# Fitting a helical minibinder to a DUF551 protein

A surface that mixes greasy side chains with polar groups poses a chemical problem: a binder must cover the nonpolar parts while compensating any polar group that it strips of water. The target here, a DUF551 domain-containing protein from Coprococcus, offered such a surface, spread over helices, strands and loops.

The target sequence, possibly one domain of the full protein: MSNGWIPTTERLPDQREFIESYVQSAYAAEFLVTIEGADKATTLYYSQTGVWFDEQREPYKVVAWMPLPERYKG

The starting design, an 88-residue minibinder: SLSKAEKYAIELDKIAKKFGVPKEIAERLQIFVNSVEAAEEKGIKISKEDKKESFRILASYMKSSGVKYNFSVDDLLKDLEKAVDLVN

Predicted structure:
């Protein structure tokens, strides 16, 4: 049942999660997301106003999110 | 003196009341204030242009949402960008 995904109806990222996931080149946080109706998980940016968007600045409806894993360190 | 987050809270509250924004939009403005507070606490600098870009993205979200607002989204955006110029 639990798989690390957080439904957006349950909660959105808080300010700590936002800052910990902040990508300076995008001016936003970045998370793994499930876009409404999509077959595959992907990544999106999460703005300072709580909007999910892509590299083209287009907004999306996200039904679930989770933090990105740390990079591989091997 | 007031922190940037406190100044934004004041200015964005004025704007929210001026336009009569619905609760969802007011909550998104609060998310912005919280992000400014968190950035200040962590010593992360978010530029004036980054803040304006976040509001432009909010405006794009509002226009694509299908919601018909009782105000111009572009007029709201103009005031939000002015708040960034005022507070930085």
């Amino acid at each position: 049942m639990s798989n690390g995904w957080i439904p957006t109806t349950e909660r959105l990222p808080d300010q700590r999660e936002f800052i910990e996931s902040y990508v300076q080149s995008a001016y936003a946080a970045e998370f793994l997301v499930t876009i409404e109706g999509a077959d595959k998980a992907t990544t999106l940016y999460y703005s300072q106003t709580g909007v999910w968007f892509d590299e083209q600045r287009e907004p999306y409806k996200v039904v679930a999110w989770m933090p990105l894993p740390e990079r591989y360190k091997g | 003196s007031l922190s940037k987050a406190e100044k934004y809270a004041i200015e964005l509250d004025k704007i929210a009341k001026k336009f009569g924004v619905p609760k969802e939009i007011a909550e998104r403005l609060q998310i912005f204030v919280n992000s400014v507070e968190a950035a200040e606490e962590k010593g992360i600098k978010i530029s004036k242009e980054d803040k304006k870009e976040s509001f432009r993205i909010l405006a794009s979200y509002m226009k694509s949402s299908g919601v018909k607002y009782n105000f111009s989204v572009d007029d709201l955006l103009k005031d939000l960008e002015k708040a960034v110029d005022l507070v930085n």

All structures were generated by a model, and the effects on binding were predicted from them rather than measured. Each variant was made from the current lead, meaning the best design up to that point, and every edit was to the binder.

## Around the target's central loop and nearby helix

The first variant carried F55→Y in helix 3, where the phenylalanine had rested against T49 in a target loop central to the site. The model predicted essentially unaltered binding, and the starting design remained the current lead. Tyrosine kept the same contact, so its hydroxyl apparently added little. Elsewhere, binder S54 lost its hydrogen bond to target Q48.

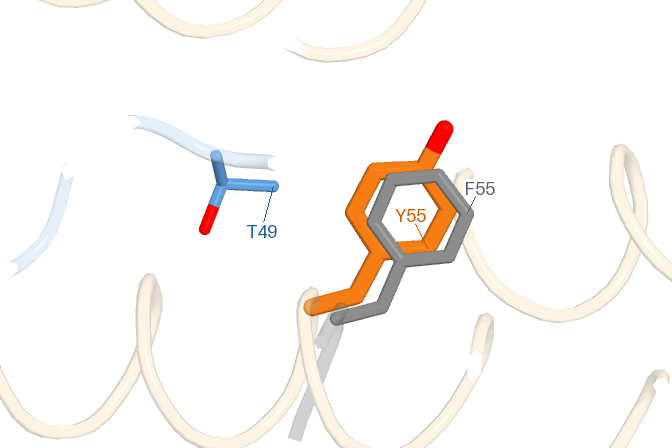
F55→Y beside target T49, with the old side chain in gray, the new one in orange and the target in blue. Throughout, dashed lines are the polar contacts of just the one model drawn; the description keeps to bonds found in a majority of the models.

I46→V shortened a binder loop residue that had leaned on target Q48. This variant roughly matched the current lead in the predictions and was not kept. Valine only grazed target Y22 and Q48, which suggested that close packing here contributed little at this stage.

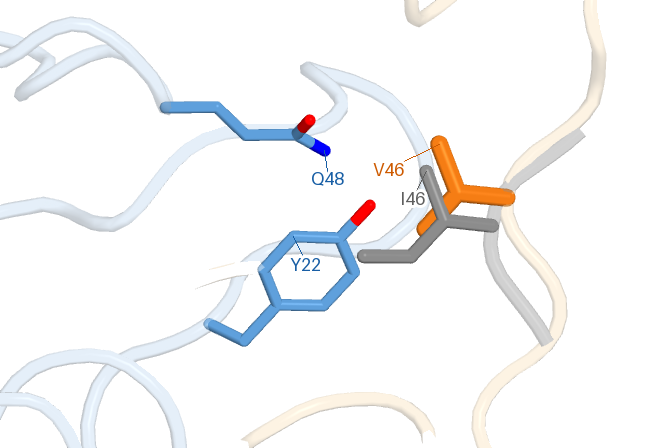
I46→V near target Y22 and Q48.

In helix 2, N34→S replaced an asparagine lying against target Q15. The modelled interface was plausibly as stable as before, and the edit was set aside. Serine stayed in contact and formed a hydrogen bond to Q15. Such a bond replaces bonds to water, which may explain why it brought no clear gain.

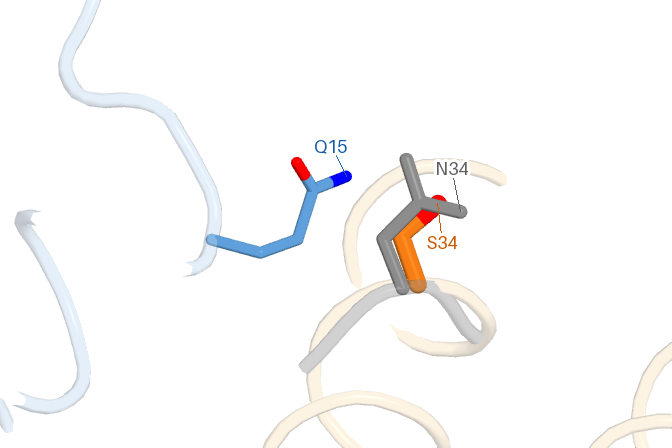
N34→S beside target Q15.

The next variant combined A38→H in helix 2 with E53→W in helix 3. The alanine had touched target Q15 and I19, while the glutamate had lain against target R57 in a salt bridge. The pair was computed to be about equivalent to the current lead and was not adopted. Both new rings packed against the same partners, and binder S60 reached target P59. The salt bridge disappeared, as did binder S35's contact with target F18 and binder S54's hydrogen bond to target Q48. Gains and losses may have cancelled, but neither edit was tested alone.

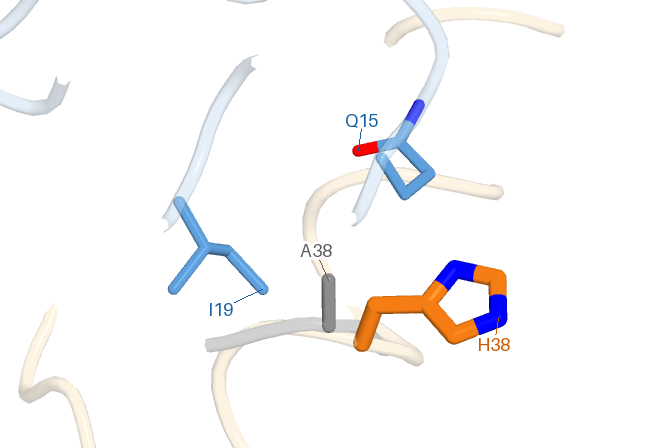
A38→H beside target Q15 and I19.

E37→D shortened an acidic residue of helix 2 that had only brushed target Q15. It moved predicted binding essentially nowhere, and the current lead stood. Aspartate made no lasting target contact, consistent with a position at the margin of the site.

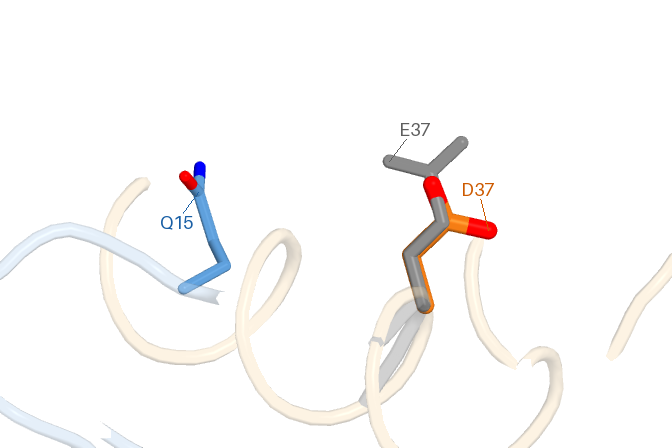
E37→D near target Q15.

S35→A removed a hydroxyl from helix 2, where serine had sat against target F18 and Q48 and hydrogen-bonded to the latter. The model predicted improved binding, and this variant became the current lead. Alanine kept both packing contacts, although target Q48 lost its hydrogen bonds to this position and to binder S54. A methyl group probably suited the neighbouring aromatic ring better than a hydroxyl did, and alanine also favors a helix more than serine does.

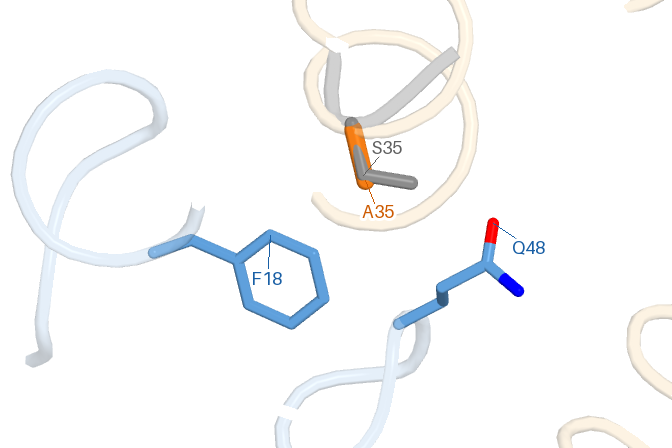
S35→A beside target F18 and Q48.

## Along the target's strands

E37→K and I57→V came together. Binder E37 had skimmed target Q15, while binder I57, in helix 3, had covered the target strand residues V51 and F53. The variant underperformed the current lead in the predictions and was dropped. Lysine found no stable partner, valine retained both strand contacts, and binder Y61 gained contact with target P59. The smaller valine may have filled the nonpolar patch less well, but its effect could not be separated from that of the charge reversal.

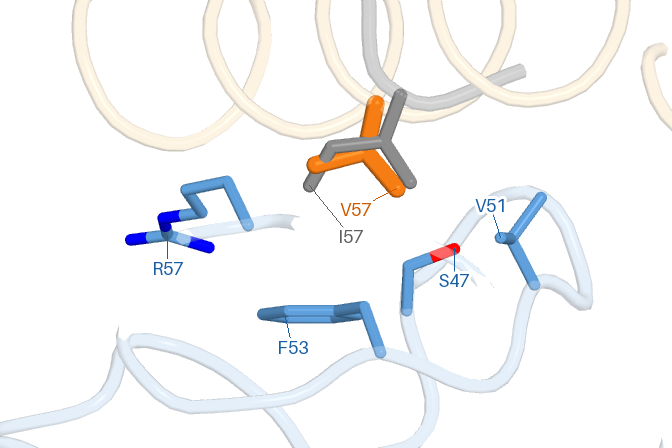
I57→V among target S47, V51, F53 and R57.

I31→K put a charged side chain into helix 2, where isoleucine had pressed on target T49 and G50. The resulting interface was predicted to be far more stable, and the edit joined S35→A in the current lead. Lysine still packed against T49 and also made a hydrogen bond to target Y46. The backbone of T49 gained a hydrogen bond from binder R28, while a backbone hydrogen bond between binder S54 and T49 was lost. Lysine's two-part chemistry probably mattered: its hydrocarbon stem could preserve packing while its amine reached a polar partner.

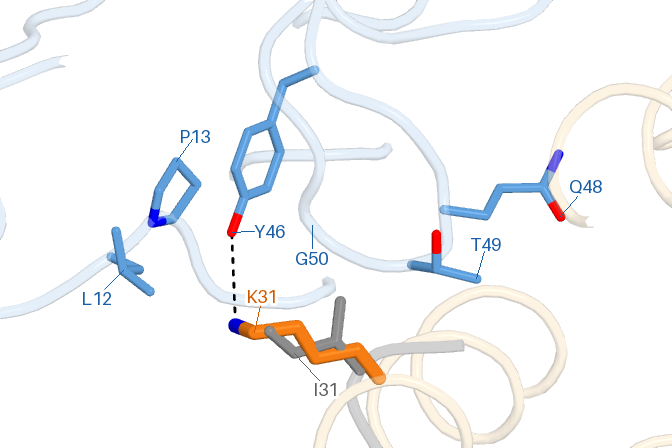
I31→K among target L12, P13, Y46, Q48, T49 and G50.

One helical turn away, R28→H replaced the arginine that now lay against target T49 and hydrogen-bonded to the backbone of T49 and G50. Computed binding was worse than the current lead's, so arginine stayed. Histidine kept the bond to T49 but lost both the packing and the bond to G50. Binder S54 regained its backbone bond with T49, and binder Y61 touched target P59, apparently without making up the difference. The short ring probably lacked arginine's reach and its ability to bridge neighbouring carbonyls.

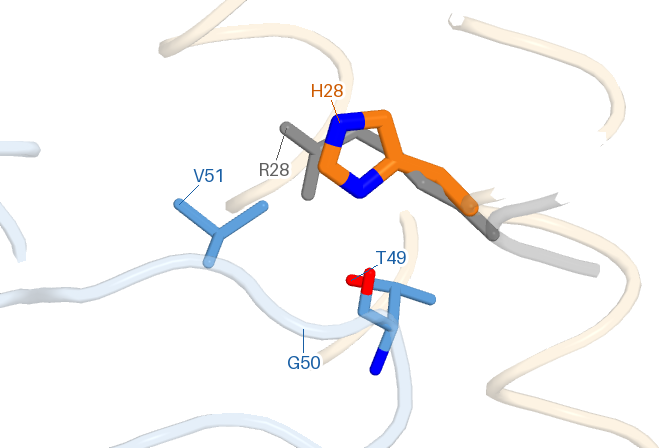
R28→H beside target T49, G50 and V51.

Y61→I removed an aromatic ring in helix 3 that had rested on target V51. It pushed predicted binding sharply downward and was rejected. Isoleucine touched both V51 and target P59, so the contacts alone did not explain the loss. A broad, flat ring may have covered this surface in a way that a short, branched side chain could not.

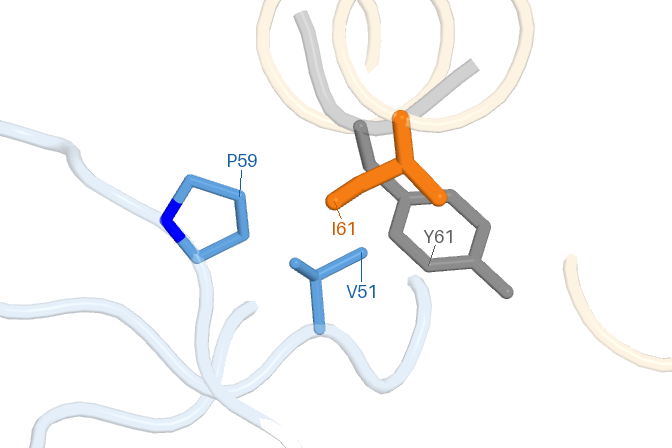
Y61→I beside target V51 and P59.

Another variant paired K4→L in helix 1 with S60→I in helix 3. The lysine had made no sustained target contact, and the serine had scarcely reached target R57. The model predicted improved binding, and both edits passed into the current lead. Leucine likewise stayed off the interface, whereas isoleucine settled against target R57 and P59. Binder I44 meanwhile lost contact with target I19. New nonpolar packing against arginine and proline was a plausible source of the gain, but K4→L could also have contributed through the binder's own fold.

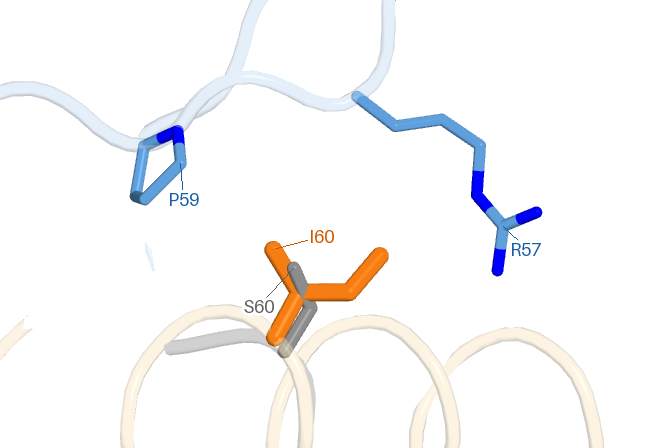
S60→I beside target R57 and P59.

## The target's helix and the periphery of the site

A38→G removed the methyl group that had nestled against target Q15 and I19. The variant fell behind the current lead in the predictions and was discarded. Glycine made only glancing contact with either residue. Lost packing and a more flexible helix 2 were both likely costs.

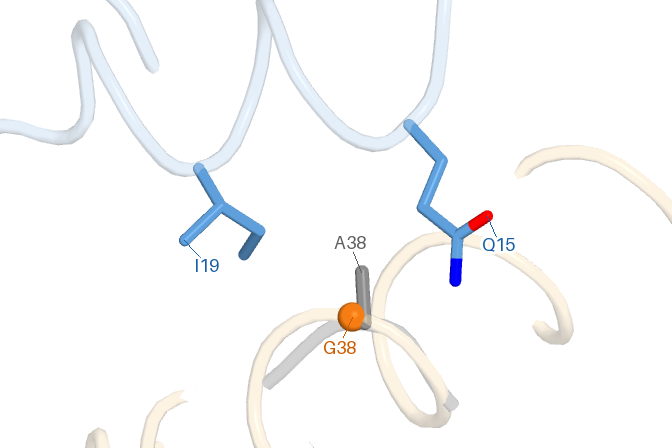
A38→G beside target Q15 and I19.

A38→I enlarged the same alanine facing target Q15 and I19. The modelled interface appeared far less stable, and alanine was retained. Isoleucine touched both residues and target R16, which also formed a salt bridge with binder E41. However, binder K31 lost its hydrogen bond to target Y46, and binder I44 and I46 came away from target Y22. Size alone was a doubtful explanation, since histidine had been tolerated here alongside E53→W in an earlier design. Isoleucine branches right next to the backbone, and that shape may have shifted how the binder sat.

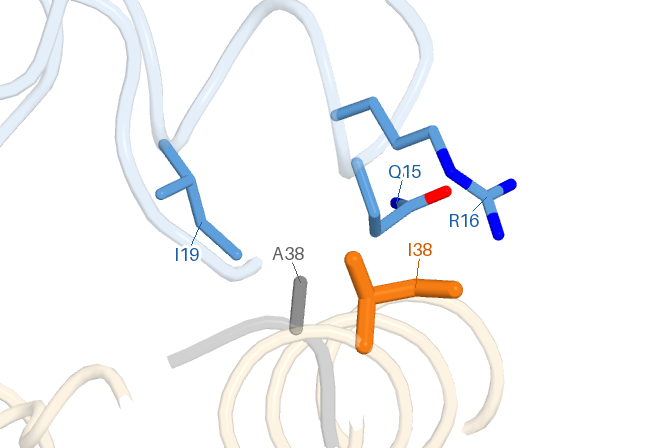
A38→I beside target Q15, R16 and I19.

K51→A trimmed a helix 3 lysine that had been in only faint contact with target Q48. Computed binding was worse than for the current lead, and the edit was not kept. Alanine's contact with Q48 was also faint. Binder K31 gained contact with target G50, but binder I44 and I46 again left target Y22. The lysine may have helped position that binder loop or supplied a useful charge, since its direct contact explained little.

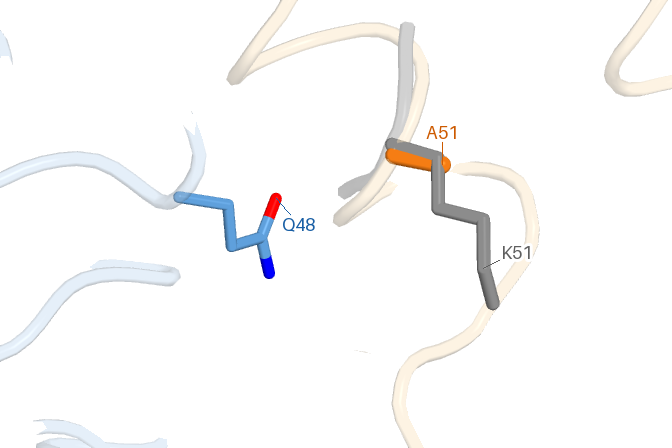
K51→A near target Q48.

D79→E lengthened an acidic residue in helix 4 that had no regular partner on the target. Predicted binding hardly moved, and the current lead was unchanged. Glutamate also stayed clear of the target, although binder I44 regained contact with target I19. A conservative change away from the interface presumably had little to act on.

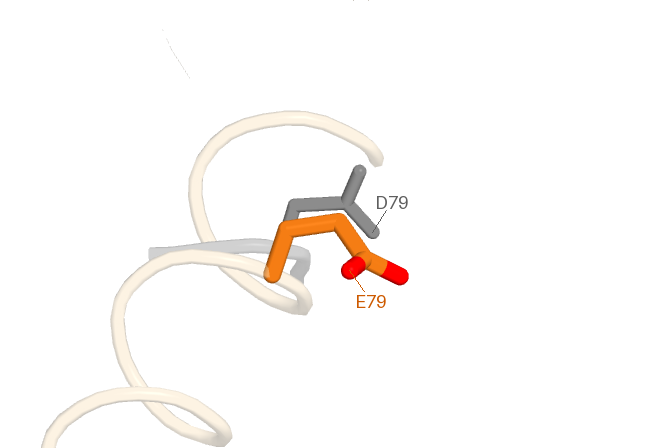
D79→E, with no target residue close enough to be drawn.

A38→G was then paired with E41→K, also in helix 2. The alanine had packed against target Q15 and I19, while the glutamate had made no persistent target contact. The model predicted impaired binding, and neither edit was carried forward. Glycine only grazed Q15 and I19, and lysine only grazed Q15. Binder N34 traded its packing on Q15 for a backbone hydrogen bond, binder E37 also bonded to Q15, and target R57 packed against binder E53 instead of binder I57. Since A38→G alone had also lowered predicted binding, the simplest reading was that lysine did not rescue it.

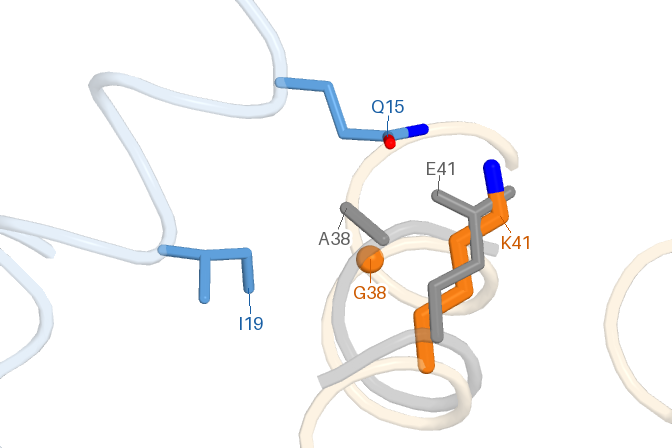
A38→G and E41→K near target Q15 and I19.

## The interface as a whole

The best design overall carried K4→L, I31→K, S35→A and S60→I. It was predicted to bind far better than the starting design, and its interface was modelled with confidence.

Its sequence: SLSLAEKYAIELDKIAKKFGVPKEIAERLQKFVNAVEAAEEKGIKISKEDKKESFRILAIYMKSSGVKYNFSVDDLLKDLEKAVDLVN

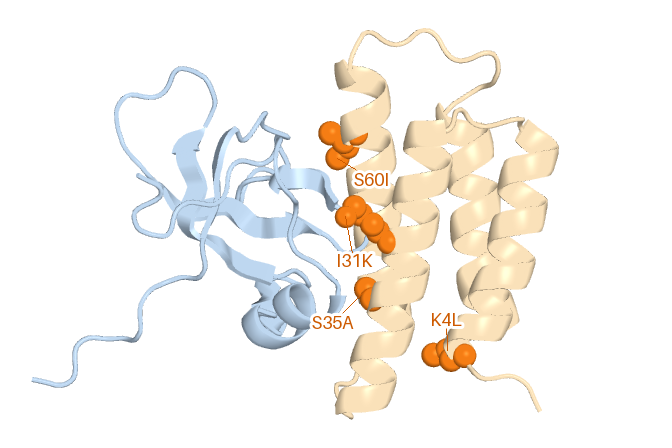
The final complex, with the target in pale blue, the binder in pale orange and the side chains that differ from the start as orange spheres.

The predictions favored a binder whose helix 2 met the target's Y46 to G50 stretch with long hydrogen-bond donors: arginine at 28 for the backbone of T49 and G50, and lysine at 31 for Y46. Binder F32, never varied, added packing and a backbone hydrogen bond to target Q48. Further along, alanine was favored at 35, against target F18, and suited 38, against target Q15 and I19.

On helix 3, the predictions favored substantial nonpolar cover for target V51, F53, R57 and P59. The clearest case was the tyrosine ring at 61, while the evidence for isoleucine at 57 and 60 came from paired edits. The substitutions tried alone at binder positions 34, 37, 46, 55 and 79 made little predicted difference.

The predictions argued against glycine or isoleucine at binder position 38, histidine at 28, isoleucine at 61 and alanine at 51. Extra contacts did not reliably raise predicted binding. What the predictions favored was a side chain matched to its place: small against the target's helix, long and polar-tipped at its central loop, and broadly nonpolar over the adjoining strand.